The target was profilin, an actin-binding protein: MSAWDPYLDNLIARSKDGAGNTHIDKACIIGMNDGGSLWITATHANAIQITQPEAKTIAQCFNSKKYDTFTMNGVRVGGLKYQFLREMDNTVFAKKKEHGAVTLQASKTAVIIAHCPEGKQQGTANKAVNDIVEYLVSVGV

The starting binder was a nanobody: QLQLVESGGGLVQAGGSMRLSCAASRNIENFAVGWHRQAPGKQRELVAKIFIEHTIYADSVKGRFTISRDNTKNTVYLQMNSLKVEDTAVYYCAAYNFFEGTSYWGQGTQVTVSS

Folding the sequences together gives this model.
């Protein structure tokens, strides 16, 4: 069991609003500086099944701060192609009709990837991701 | 309920070395644990922090101080080398649990560096 698994659990819990709706159903954490290695346990029930090529591409984009690949080829996560919407403040937003949206946000050394299902609120999901990324930055991650 | 007890402080000549220990009353593996110091008349400042395998150091101590931990002993260490008179301060251990949102502090240990 990875020391990072509790952060995945906490991310999902933080995405729960006052009405009891949870706005992130799956997530993962990958390393930016190690070719996109998976930091959480791959068999975690709420883990995005990210492939090594997908993770490597994401890590390269965030390391270089060049997002051309996302514009040209989409944001590929868990075997699905999400349409790139924008990048802002080390955060990438993408969506796929009937599947929902993904948010990818980088700390200094990691990228958190979170899926917001169709019909859930991406804004609430994004706040949860940002809360964890800000903490990771504060502790040198 | 977490208790932190610092030890290892004392008097040391400039250029010398000293190791501080912070013993925790329970497992702190999921905590961010750091050393802060406060010299007379100055604000408390972060010296070093460890979280999982990641470390942060104040610029004034980089290359001289090393933070580490032994999870089997619930203990975090600060190895201080090439000590300077300016390192004279009370050193505090602090631990923060992100999931609880709670900070815990030790009582402090005095480090005095004589010229």
């Amino acid at each position: 069991m990875s020391a990072w698994d509790p952060y995945l659990d906490n991310l999902i819990a933080r995405s729960k609003d006052g009405a009891g709706n949870t706005h992130i159903d799956k997530a993962c954490i990958i390393g930016m500086n190690d070719g996109g290695s998976l930091w959480i346990t791959a068999t975690h029930a709420n883990a995005i099944q990210i492939t090594q090529p997908e993770a490597k591409t994401i890590a390269q984009c965030f390391n270089s701060k060049k997002y051309d690949t996302f514009t040209m080829n989409g944001v590929r996560v868990g075997g699905l192609k999400y349409q790139f919407l924008r990048e802002m403040d080390n955060t990438v937003f993408a969506k796929k009709k009937e599947h929902g949206a993904v948010t990818l946000q980088a700390s200094k050394t990691a990228v958190i990837i979170a899926h917001c299902p169709e019909g859930k609120q991406q804004g609430t999901a994004n706040k949860a991701v940002n809360d964890i990324v800000e903490y990771l930055v504060s502790v040198g991650v | 309920q977490l208790q932190l007890v610092e030890s290892g402080g004392g008097l040391v000549q400039a250029g010398g070395s000293m190791r501080l220990s912070c013993a925790a009353s329970r497992n702190i593996e999921n905590f961010a644990v750091g050393w802060h110091r406060q010299a007379p008349g100055k604000q408390r400042e972060l010296v070093a922090k460890i979280f999982i395998e990641h470390t942060i150091y104040a610029d004034s101590v980089k290359g001289r101080f090393t933070i580490s931990r032994d999870n089997t002993k619930n203990t975090v260490y600060l190895q201080m080398n090439s000590l300077k008179v300016e390192d004279t301060a009370v050193y505090y251990c602090a631990a923060y649990n992100f999931f609880e949102g709670t900070s815990y502090w030790g009582q402090g240990t005095q480090v005095t560096v004589s010229s």

Both chains are numbered sequentially, without an antibody numbering scheme. All structures and binding changes described here were predicted by computation, and none was observed experimentally.

The site was a largely hydrophobic surface formed by helices near profilin's two ends. In the binder's CDR2, F51 lay against target W4, Y7, Y135, V139 and V141. Around it, binder I52 met target W4, while binder K49, H54 and I56 lined the target's tail, V139 to V141. In CDR3, Y96 rested on target Y135, F98 on target R14, I132 and Y135, and F99 on target P6, Y7 and N10. Each variant was made from the best design so far, called the baseline, and compared with it.

The first variant combined F51N and I56V, and the prediction was greatly reduced binding. N51 made a hydrogen bond to target Y7 and stayed against V139, but gave up target W4, Y135 and V141. The shorter V56 only grazed target V139 and G140. One polar bond probably could not repay so much lost hydrophobic contact, although the cost could not be assigned to either mutation alone.

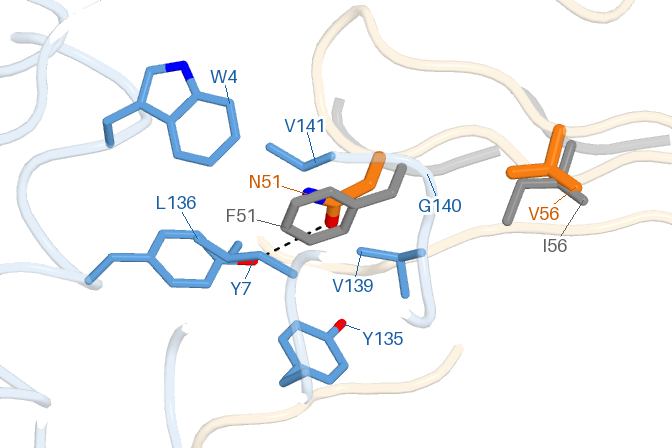
F51N and I56V near target W4, Y7, Y135 and V139, with old side chains in gray, new ones in orange and target residues in blue. Throughout, dashed lines are the polar contacts of just the one model drawn; only those that persist from model to model count as bonds in the text.

The I56T variant was predicted to bind about as tightly as the baseline. The smaller, more polar threonine lost target V139 and only brushed G140, which suggested that the isoleucine's contacts with the tail contributed little. The starting design remained the baseline.

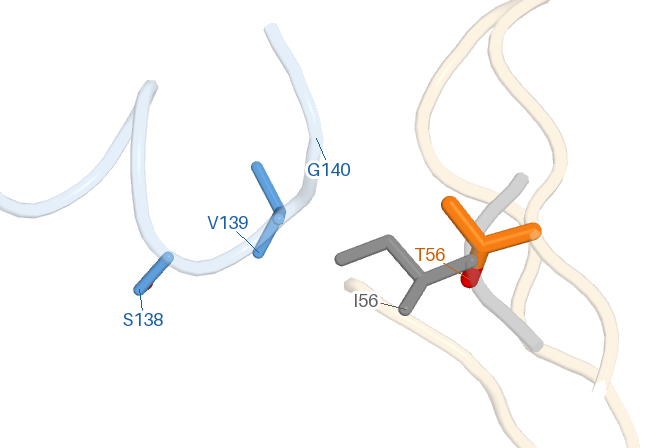
I56T beside target S138, V139 and G140.

F99Y, applied to CDR3, yielded a far looser binder in the model. Phenylalanine had covered target P6, Y7 and N10, whereas tyrosine kept only N10. Elsewhere, new contacts formed with target A3, Y7 and L136, and binder K49 slipped off target V139. The added hydroxyl may have been hard to accommodate, displacing the ring from the helix.

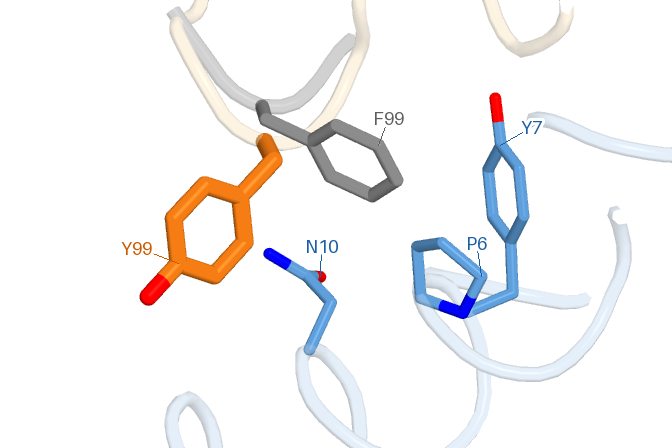
F99Y beside target P6, Y7 and N10.

Next came Y96D, also in CDR3, and the predicted effect was reduced binding. Aspartate formed a hydrogen bond with target Y135 where the tyrosine had lain against it. Binder A32 and F98 picked up contacts without making good the loss. Target Y135 seemed better served by an aromatic neighbor than by a small charged group, which is costly to withdraw from water.

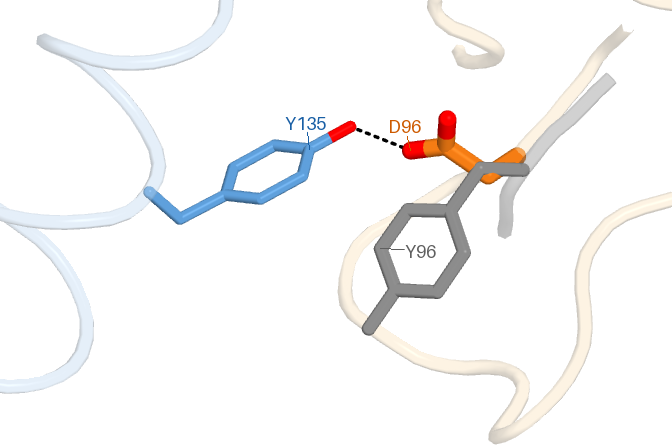
Y96D beside target Y135.

The variant carrying E29D and N30H in CDR1 was predicted to bind more tightly than the baseline. E29 had lacked a steady partner, and D29 lightly touched target A3. H30 turned a glancing contact with target Y7 into a backbone hydrogen bond. Binder F51 also reached target L136, while binder K49 eased away from V139. The pair may have seated the binder better, but their separate roles were unresolved. Both were carried forward into the new baseline.

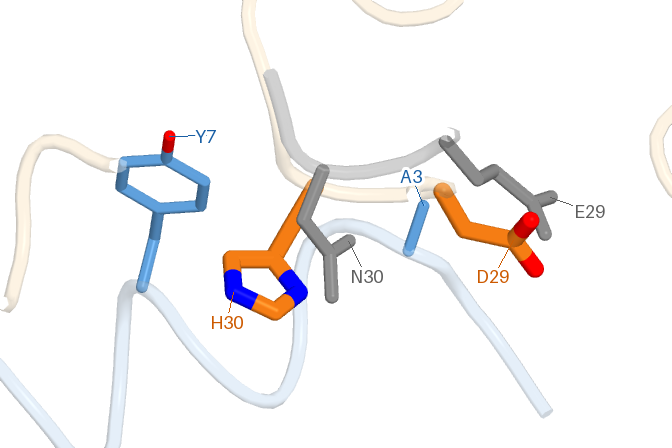
E29D and N30H near target A3 and Y7.

K49F in CDR2 and F98V in CDR3, applied together, yielded a far looser predicted binder. In the baseline, K49 had only skimmed target V139, while F98 had fitted against target R14, I132 and Y135. The variant could not be placed reliably on profilin, so there were no trustworthy new contacts to explain the result.

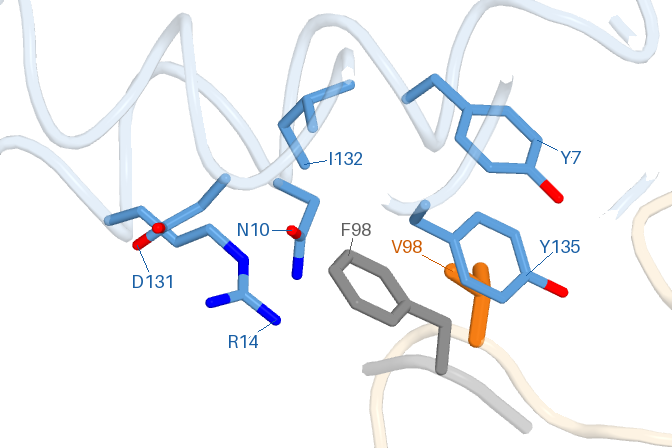
F98V with target R14, I132, Y135 and their neighbors.

For K49E with F99L, the prediction was greatly reduced binding. One mutation reversed a charge near target V139, and the other removed the aromatic ring that had covered target P6, Y7 and N10. The modelled arrangement was again too uncertain to interpret, and this variant could not separate the two effects.

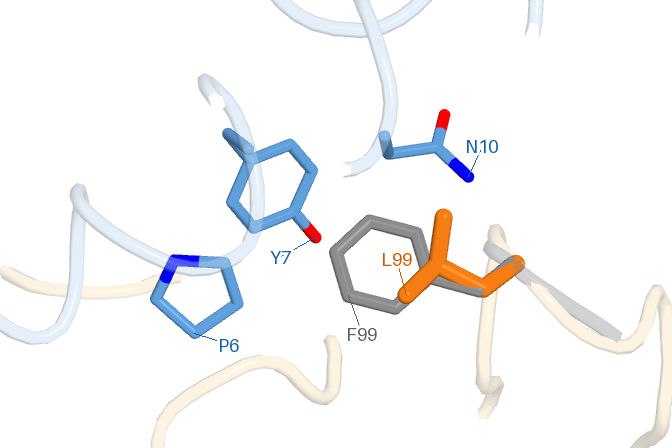
F99L near target P6, Y7 and N10, with the variant superimposed on the earlier design's pose.

The K49Y variant was expected to bind about as tightly as the baseline. Unlike the lysine, tyrosine settled against target V139 and made a hydrogen bond to its backbone. However, binder I56 lost its hold on target V139 and G140. One grip on the tail had apparently been traded for another, and the mutation was not kept.

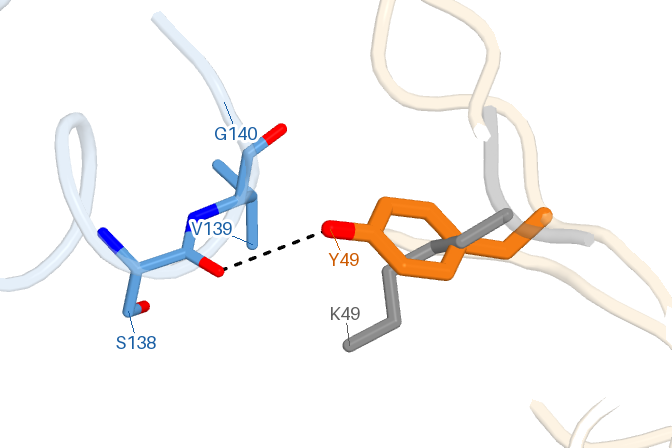
K49Y beside target S138, V139 and G140.

A32I, introduced into CDR1, gave a looser binder in the model. Alanine had sat just within reach of target Y135 and V139. Isoleucine pressed against V139 and binder H30 gained target P6, but binder I56 lost target V139 and G140. The extra bulk may have nudged the binder out of position instead of filling an empty space.

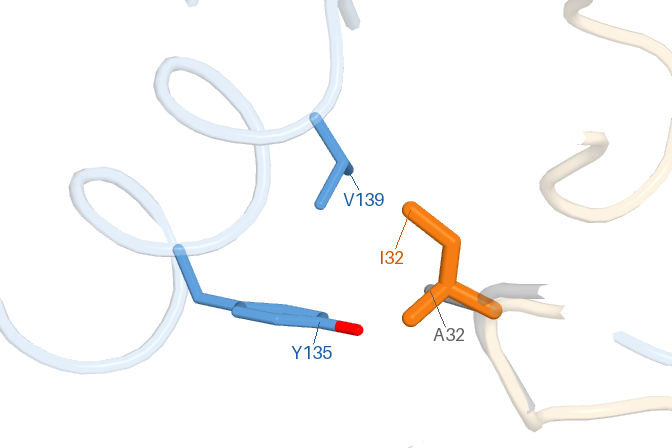
A32I beside target Y135 and V139.

With H54F in CDR2, the prediction was enhanced binding. The baseline's histidine had rested only on target V141. Phenylalanine kept that contact and extended to target W39, T109 and G140. A larger, nonpolar ring plausibly suited the tryptophan and valine in these loops, widening the interface without disturbing the rest. H54F joined E29D and N30H in the baseline.

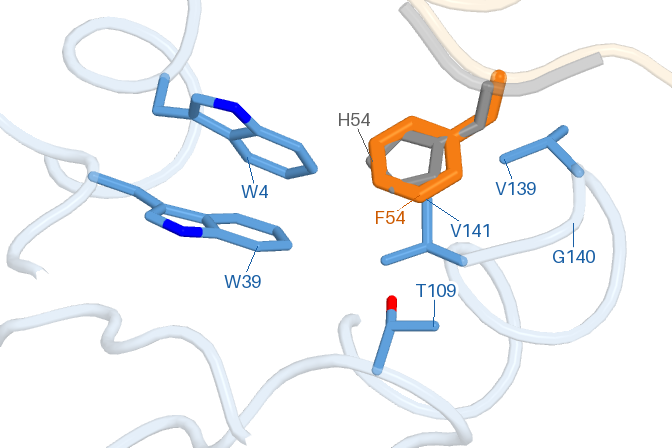
H54F among target W39, T109, G140 and V141.

The variant with F99L alone was predicted to bind about as tightly as this new baseline. Leucine still covered target P6, Y7 and N10, although binder F98 lost a backbone hydrogen bond to target R14 that the baseline had. Hydrophobic coverage thus appeared to matter more than aromaticity at position 99. This cast suspicion on K49E in the earlier pair, though the baseline had since changed. F99 was retained.

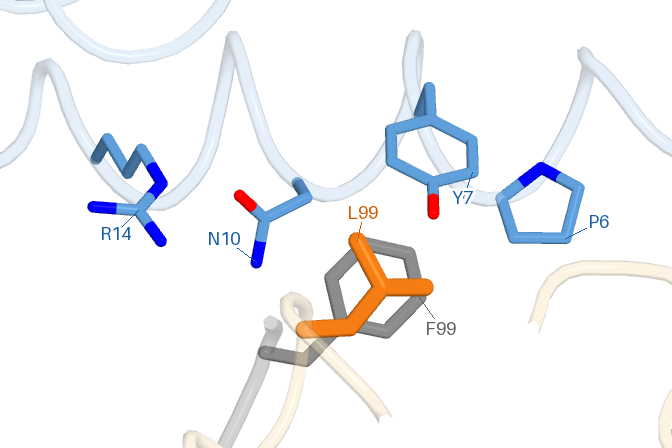
F99L beside target P6, Y7, N10 and R14.

F98L, applied to the neighboring CDR3 position, yielded a looser predicted binder. Leucine stayed against target R14 and Y135 and reached Y7, but lost target I132 and the backbone hydrogen bond to R14. A new contact between binder F54 and target W4 did not compensate. The longer, flat phenylalanine probably spanned the two helices better.

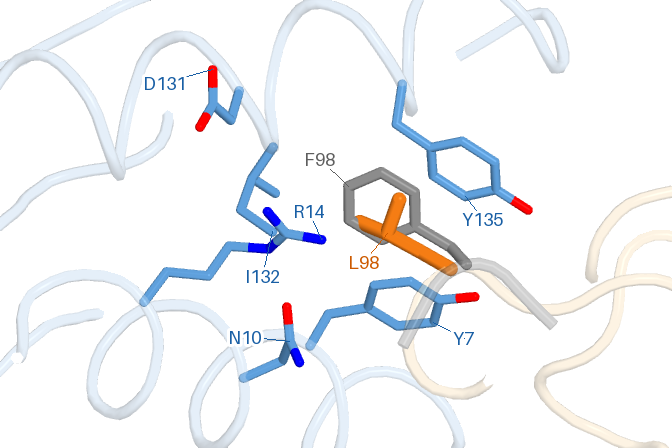
F98L among target Y7, R14, I132 and Y135.

For F98K, the computed result was greatly reduced binding. Lysine still lay along target I132 and Y135, and binder F54 again reached target W4. But the hydrogen bond to target R14 was gone, and a positive charge now sat close to that arginine. Repulsion likely added to the cost of removing the ring.

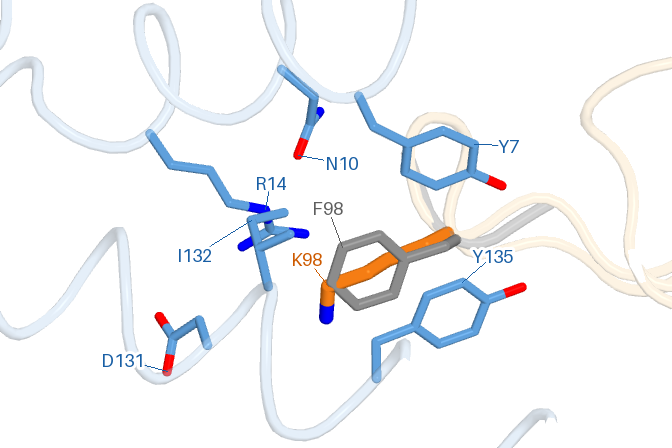
F98K among target R14, D131, I132 and Y135.

The variant combining F51I and F98L was predicted to bind far less tightly than the baseline. I51 held target Y135 and V139 but surrendered W4, Y7, L136 and V141. L98 met target Y7 and Y135, without R14 or I132, and contacts also shifted at binder H30 and F54. Because F98L alone had cost less, the further drop pointed to F51I, at least in this combination. Isoleucine presumably lacked the breadth to cover that hydrophobic cluster.

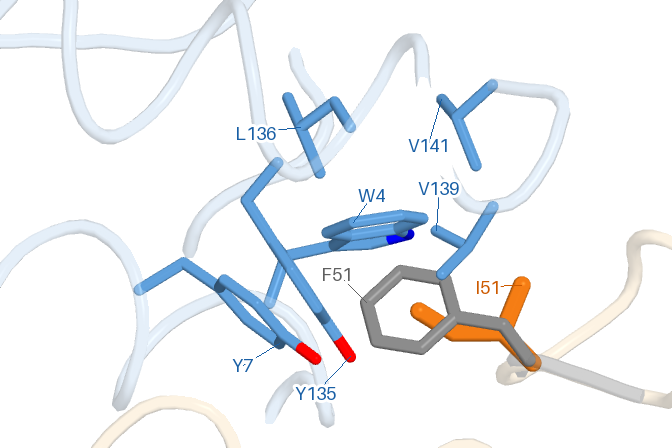
F51I among target W4, Y7, Y135, L136, V139 and V141.

F98I, applied alone, yielded a far looser binder in the model. Isoleucine touched target R14, I132 and Y135 and added Y7, but lacked the backbone hydrogen bond. Binder H30, A32 and K49 gained contacts, while binder I52 lost target A3. These changes did not explain why it fared worse than leucine, though branching close to the backbone may have strained the loop.

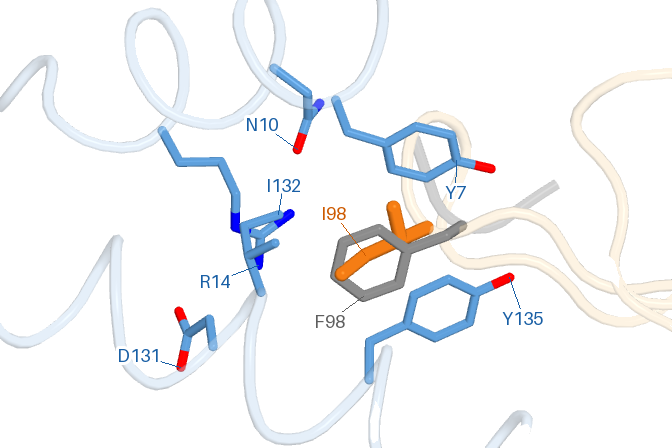
F98I among target Y7, R14, I132 and Y135.

The best design overall carried E29D, N30H and H54F, and was predicted to bind far more tightly than the starting nanobody: QLQLVESGGGLVQAGGSMRLSCAASRNIDHFAVGWHRQAPGKQRELVAKIFIEFTIYADSVKGRFTISRDNTKNTVYLQMNSLKVEDTAVYYCAAYNFFEGTSYWGQGTQVTVSS

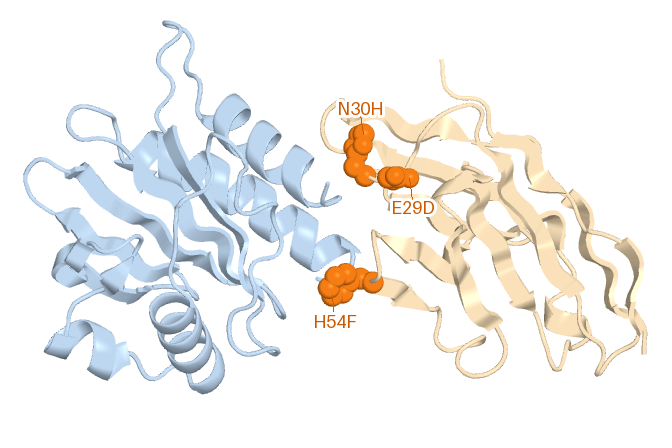
The final complex, with profilin in pale blue, the binder in pale orange and the side chains changed by E29D, N30H and H54F as orange spheres.

Taken together, the predictions favored broad hydrophobic contact across profilin's terminal helices, carried by binder F51 against the cluster around target W4, Y7 and Y135, and by binder F98 against target R14, I132 and Y135. They also favored phenylalanine at binder position 54, reaching target W39 and T109, tyrosine over aspartate at position 96, and the D29 and H30 pair with its backbone hydrogen bond to target Y7. Binder position 99 called for a nonpolar side chain, either phenylalanine or leucine, while position 56 tolerated threonine and position 49 tyrosine.

The changes to avoid, by the same predictions, were replacing the rings at binder positions 51 and 98, placing a positive charge beside target R14, and adding a hydroxyl at binder position 99 or bulk at position 32. On this surface, a new hydrogen bond was not predicted to improve binding when it came at the expense of well-fitted hydrophobic contact.